# Binder design against an AMP-binding enzyme

The target is an AMP-binding enzyme from Gordonia rubripertincta.

Target sequence: MTDRKKDIIVRGGENISSREVEDVVSTHPKVGEVAAVGAPDPVYGERVAVFVVLREGAERLTIDEVGDHFRLAGVARQKTPEVIRTVSTLPRTAAGKVQKAPLRQQLRAGTNQSIHLTD

Starting minibinder: MKLEKYFKKYEKSGGLTKKLVKNFVREAKREGISAREARRRFREFARKMSLEARVAAHYYFARYLYRIYGDLETAKEAFRDHLRVLRRVRRRRQ

Predicted starting complex, target first:
Amino acid sequence: MTDRKKDIIVRGGENISSREVEDVVSTHPKVGEVAAVGAPDPVYGERVAVFVVLREGAERLTIDEVGDHFRLAGVARQKTPEVIRTVSTLPRTAAGKVQKAPLRQQLRAGTNQSIHLTD
Amino acid sequence: MKLEKYFKKYEKSGGLTKKLVKNFVREAKREGISAREARRRFREFARKMSLEARVAAHYYFARYLYRIYGDLETAKEAFRDHLRVLRRVRRRRQ
């Protein structure tokens, strides 16, 4: 079940599918690419984090916009991203698969990040 | 409210779909138009846009129905309009 562990975010003991989060975020008109991972959190163990590559010409994606987006999509509140990182590109294997380990490592190294972070 | 003026504004103002949609929703509410009727009129207005422009338009319409009218259930219906158009765009990319 190694691939399932990479696709699961555990928030306060609740298993959240990173694919479900990615699918919902991808329906936002500003979003070109997305990867969802767990961000370390002292209260919940993990919180939902997303790394987003914006579509060309898109304005900044705000936490309020993402909150409204998940609410409009009818998705449970605990699945709503709490950490948002806008990036220019996502790390990928030679086969084109998004590498989540570097993204998780970035979040661990940057423990001071808030839910309003960009770049 | 007159859909024609919004269509003219859309034609003149590339890239202003978010602001245009906000003003559409604000005018509809100011004139006492119900959220459901505003959605019906917005769908008519949006039909004249390119398919790609409609994706963003329906998205922001749903968001502003929620924010301005406070009607989450009608806003969710409008969000489903966004998803239908998005699905059409994605099929064309195949």

All structures and effects on binding here are computational predictions, not measurements.

## Binder helices 4 and 5

The first mutant carries Y60→Q, A62→G, A75→V and R90→G, and is predicted to be strongly affinity-reducing. In the starting binder, Y60 rests on target P29, both alanines graze target L72, and R90 hydrogen-bonds to the backbone of target S26. The mutant cannot be placed reliably, so its contacts are unknown. Two new glycines may loosen the helices. The starting sequence remains the working design.

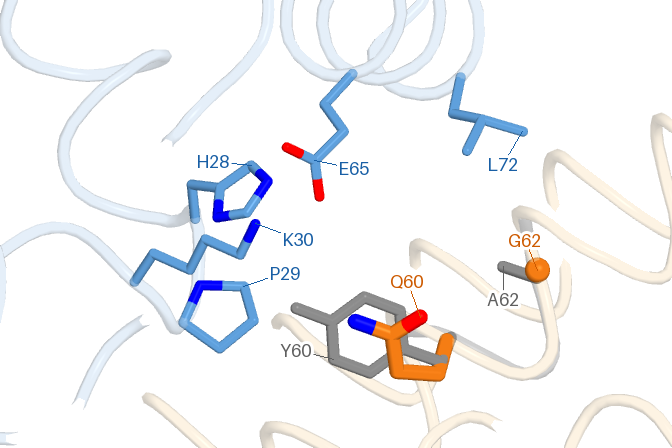
Y60→Q and A62→G overlaid on the earlier pose, with old side chains gray, new ones orange, and target H28, P29, K30, E65 and L72 blue. These views use one predicted model apiece and draw its polar contacts as dashes; only those that persist from model to model count as bonds in the text.

Following Y59→F, Y60→F, R63→N and F79→M, predicted binding falls sharply. Binder F59 keeps its packing but lacks the hydroxyl that bonded to target H28 and H69. F60 leaves target P29, N63 loses the salt bridge to target D68, and M79 no longer reaches target A73. Any of these losses could contribute.

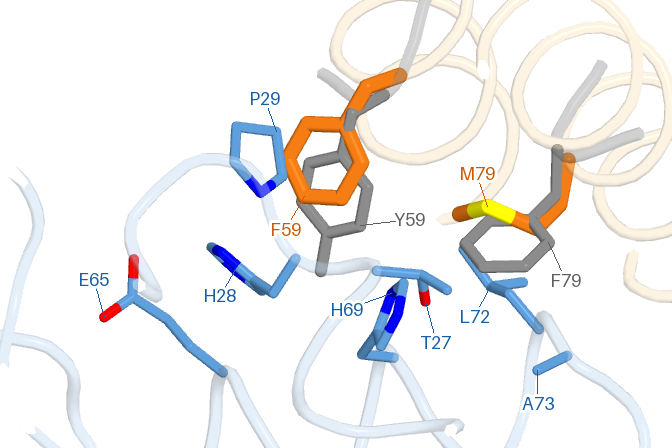
Y59→F and F79→M beside target H28, P29, H69, L72 and A73.

Modelling suggests that A56→Y with L86→S greatly hinders recognition of the target. The tyrosine gains packing and a backbone hydrogen bond at target P29, but binder Y60 loses its contact there. Small, polar serine gives up the leucine's packing on target T27, which may outweigh the gain.

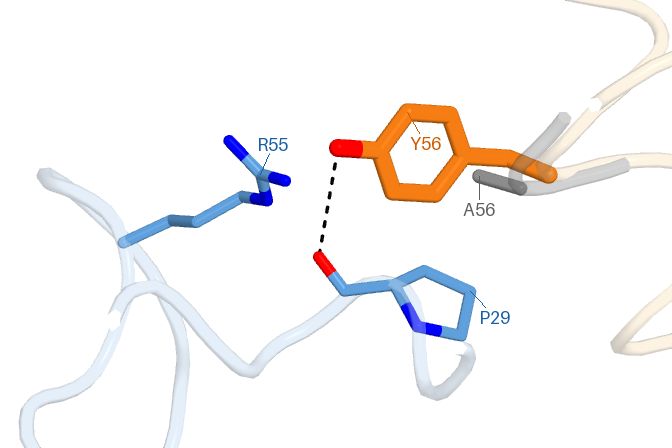
A56→Y beside target P29 and R55.

The computed effect of R63→I and R90→L on target engagement is about neutral, and neither is kept. Position 63 trades target E65 and the D68 salt bridge for nonpolar packing on target L72, while position 90 loses its bond to target S26. Binder H82 replaces Y60 against target P29. Both arginines seem dispensable here, perhaps because the new packing compensates.

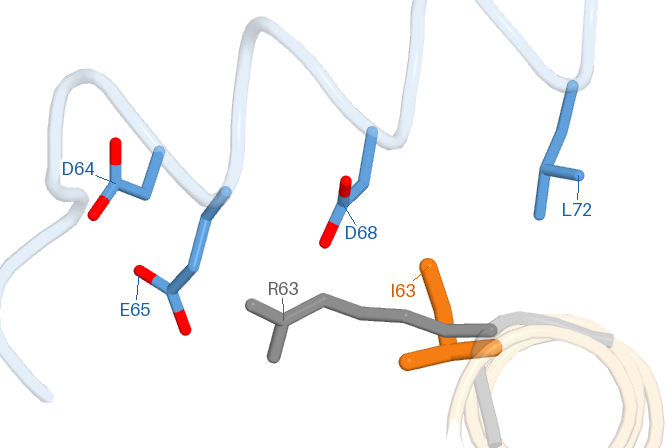
R63→I among target D64, E65, D68 and L72.

With R63→K and L83→K, the mutant is predicted to rank far below the working design. No reliable binding arrangement emerges. Lysine preserves the charge that paired position 63 with target D68, but at position 83 it puts a charge where leucine lay against target T27. Burying that charge could be costly.

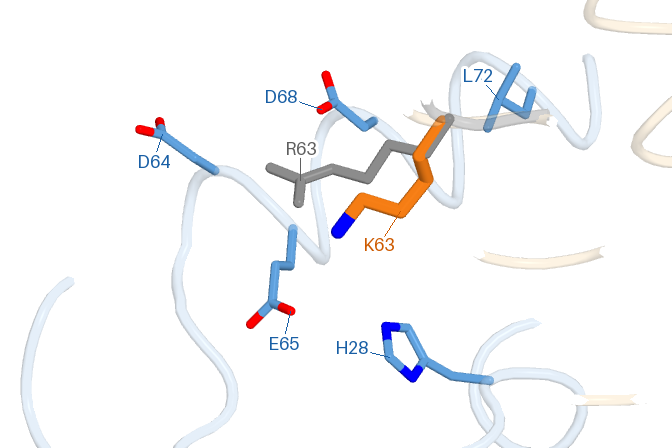
R63→K overlaid on the earlier pose, near target E65, D68 and L72.

## Along the target helix from D68 to A73

The mutant combining A56→P, R67→Y, F79→L and R90→Y is classed by prediction as strongly affinity-reducing. It removes the arginines that engaged target D68 and S26, and the ring that covered target H69, L72 and A73. Proline may also distort binder helix 4. Its placement is too uncertain to separate these explanations.

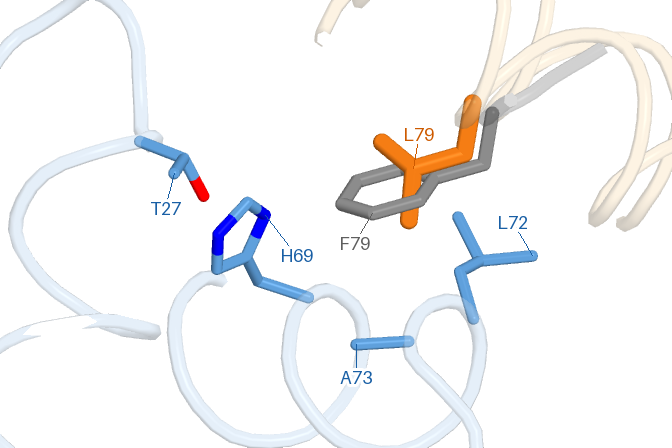
F79→L with target T27, H69, L72 and A73.

Following R67→M and K76→Y, modelled binding is greatly reduced, again without a dependable pose. Uncharged methionine cannot replace the salt bridge to target D68, and a rigid tyrosine ring may fit poorly where the flexible lysine lay on target L72.

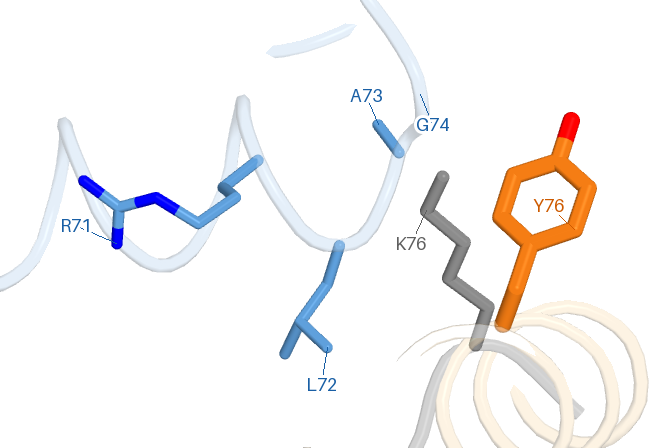
K76→Y with target R71, L72, A73 and G74.

The predictions suggest that F79→H with R90→E severely hinders recognition. Binder H79 still meets target L72 and A73 but loses H69, E90 makes no lasting contact, and Y60 leaves target P29. Since losing R90 was tolerated earlier, the more polar ring at 79 is a plausible cause, although the new negative charge may also matter.

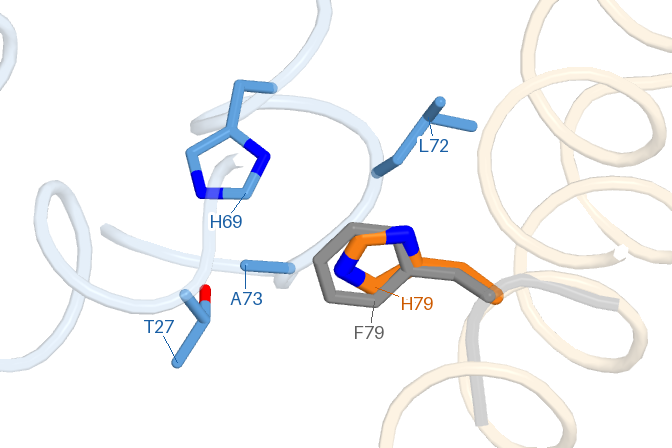
F79→H facing target T27, H69, L72 and A73.

For H58→Y, Y59→W, R63→Y and Y66→R, predicted engagement is comparable to that of the working design, which stays unchanged. Position 58 makes no lasting contact either way. Binder W59 keeps the packing on target H28, P29 and H69 and the hydrogen bond to H69. Y63 loses the salt bridge to target D68, but R66 forms one, at the price of sitting near positively charged target R71. Gains and losses may cancel.

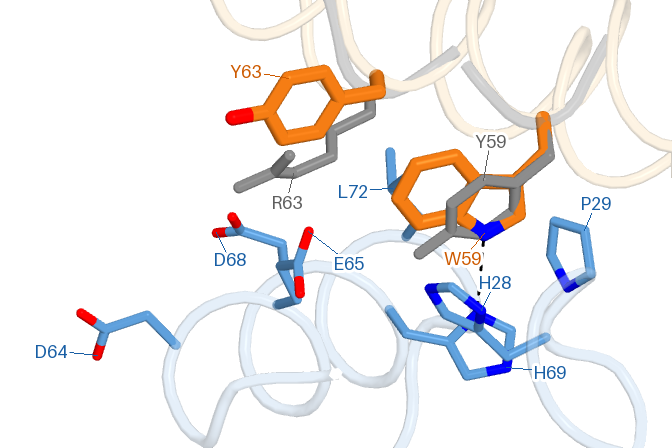
Y59→W and R63→Y near target H28, P29, E65, D68 and H69.

With R67→Y and F79→H, the binder is expected to rank far below the working design. Y67 packs against and hydrogen-bonds to target D68, but the charge pairing is gone, and binder R63 and Y66 stop packing on that aspartate. H79 again misses target H69, suggesting that histidine is a poor stand-in for phenylalanine here.

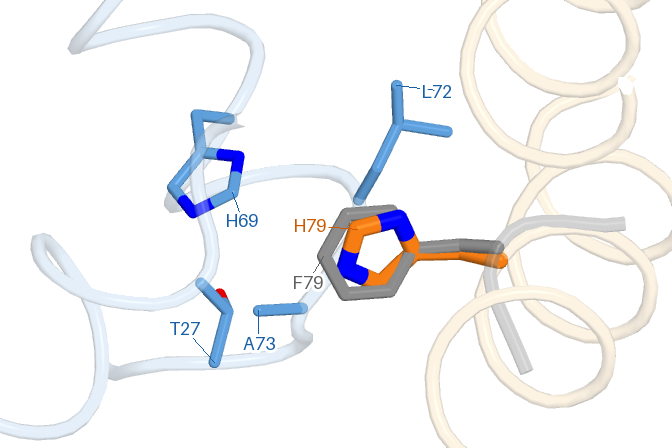
F79→H alongside target T27, H69, L72 and A73.

The mutant with Y66→L and A75→G is predicted to be affinity-enhancing and becomes the working design. Binder Y66 packed on target D68 and R71 and hydrogen-bonded to R71, whereas L66 lies against target D68 and L72. Position 75 only grazes target L72 before and after, and binder Y60 comes off target P29. Leucine against leucine may suit this patch better than the polar contact did, but neither substitution is tested alone.

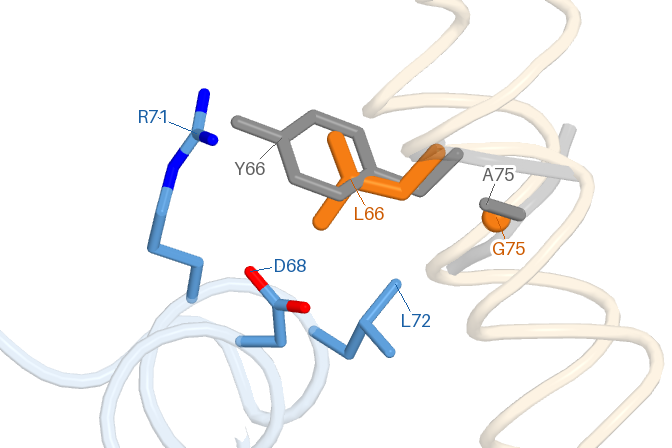
Y66→L and A75→G beside target D68, R71 and L72.

## The binder's scaffold and contact face

Following K5→E and V85→A, predicted binding is essentially unaltered, and neither is carried forward. These positions, in binder helices 1 and 5, have no persistent target contact before or after, which probably explains why even a charge reversal is tolerated.

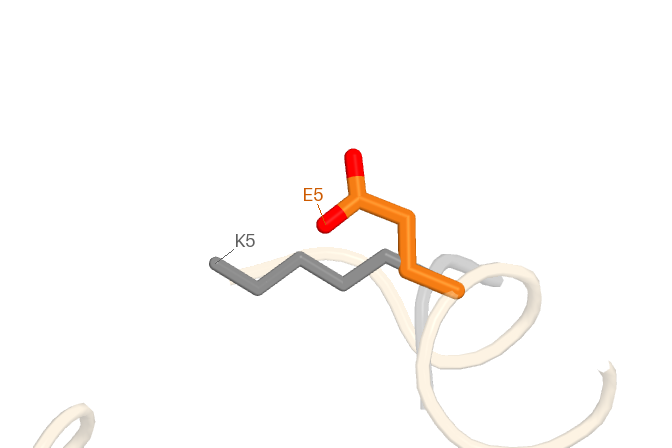
K5→E, with no target residue near enough to draw.

Modelling indicates that Y60→W, R63→I, F79→L and L86→M together greatly hinder recognition. Binder W60 finds no stable partner, M86 stays on target T27, and I63 again swaps its salt bridge for target L72. L79 loses target H69. Because I63 was tolerated before, suspicion falls more on the missing aromatic ring at 79.

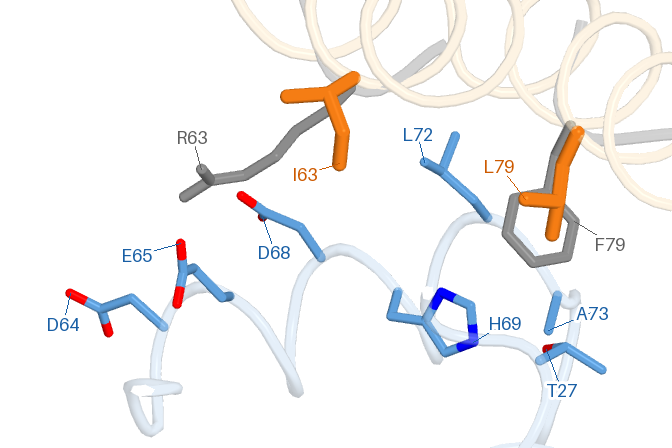
F79→L and R63→I among target E65, D68, H69, L72 and A73.

The computed effect of Y59→S, R63→H, L66→K and G75→I is a large drop in target engagement, with no trustworthy pose. Serine is probably too small to span target H28, P29 and H69, and mostly neutral histidine is a weak charge partner for target D68. Near target L72, lysine adds charge and isoleucine adds bulk, either of which could disturb packing.

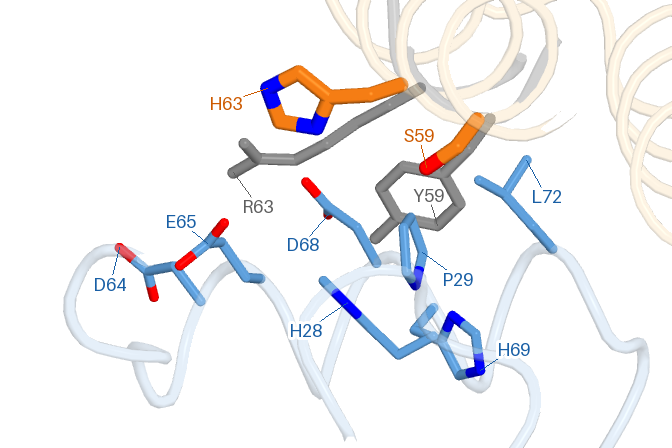
Y59→S and R63→H overlaid on the earlier pose, near target H28, P29, D68 and H69.

With F7→M, F45→E, A56→V and Y59→W, the mutant is predicted to rank above the working design, and all four substitutions are carried forward. Binder W59 retains the packing on target H28, P29 and H69, extends it to E65, and hydrogen-bonds to H69 instead of H28. V56 just brushes target P29, while positions 7 and 45 stay off the interface. The broader indole ring is an appealing explanation, but it also appeared in a neutral mutant, so the other changes may contribute.

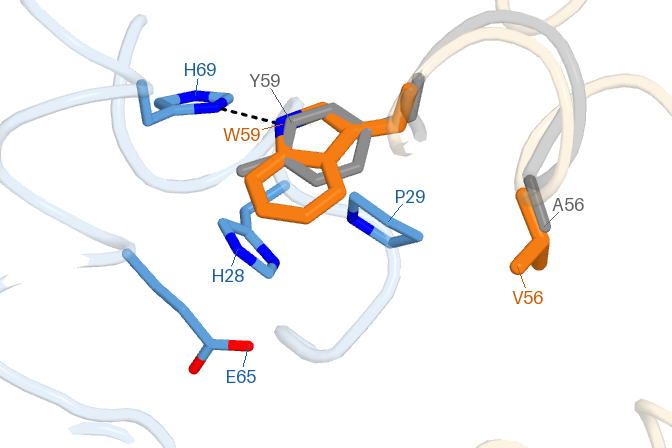
Y59→W and A56→V against target H28, P29, E65 and H69.

The mutant bearing W59→N, R63→K, F79→M and L86→N is computed to be strongly affinity-reducing. Its position on the target is unresolved. Small polar asparagines replace the tryptophan on the target histidines and the leucine on target T27, and the ring at 79 disappears, so lost packing surface is a likely cause.

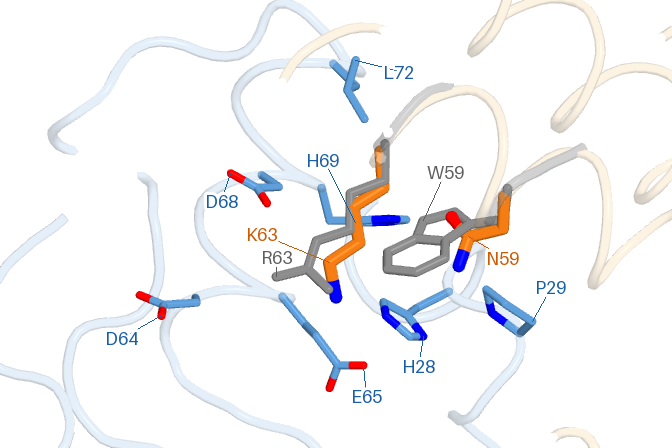
R63→K and W59→N overlaid on the earlier pose, near target H28, P29, E65, D68 and H69.

Following R67→G, F79→M, L86→R and R93→K, predicted binding is reduced, and the working design stands. Binder G67 loses the salt bridge to target D68, and M79 loses target A73. R86 keeps the packing on target T27 and takes over from binder R90 in bonding to the target S26 backbone, which may soften the loss. K93, like the arginine before it, leaves a positive charge near target R55.

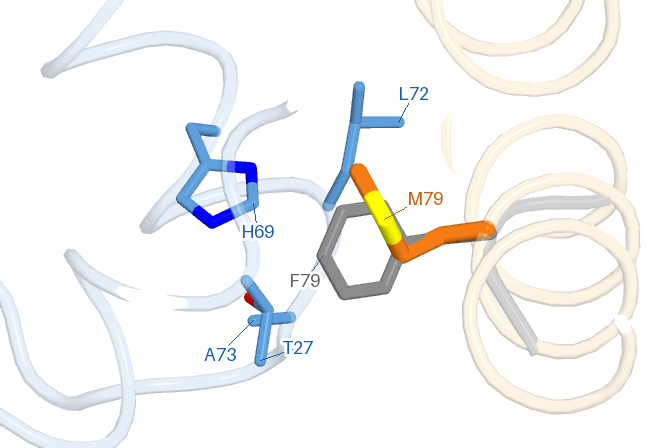
F79→M next to target T27, H69, L72 and A73.

## The whole interface

The best design carries F7→M, F45→E, A56→V, Y59→W, Y66→L and A75→G. It is predicted to bind far better than the start, and its interface is modelled with confidence.

Final sequence: MKLEKYMKKYEKSGGLTKKLVKNFVREAKREGISAREARRRFREEARKMSLEARVVAHWYFARYLLRIYGDLETGKEAFRDHLRVLRRVRRRRQ

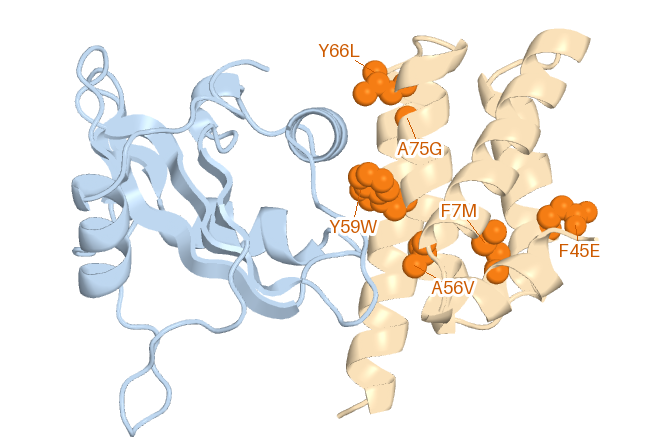
The final complex, with the target pale blue, the binder pale orange and side chains that differ from the start as orange spheres.

The predictions favor two aromatic anchors on binder helices 4 and 5. Position 59 suits a large ring that can donate a hydrogen bond, such as tryptophan, against target H28, P29, E65 and H69. Position 79 suits phenylalanine across target H69, L72 and A73. Every mutant replacing it fares worse, though none changes it alone.

Around these anchors, the favored binder sets A62, L66 and the side chain of K76 against target L72, its own L72 against target R71, and L83 and L86 against target T27. Binder H82 and R90 hydrogen-bond to the target backbone at T27 and S26, while R63 and R67 pair with target D68. R63 and R90 can sometimes be replaced, whereas every mutant lacking R67 ranks lower.

Since substitutions always come in groups, the cautions are inferences. The predictions argue against small polar residues at 59, against methionine, leucine or histidine at 79, against removing the positive charge at 67, and against polar or charged replacements for the leucines at 83 and 86.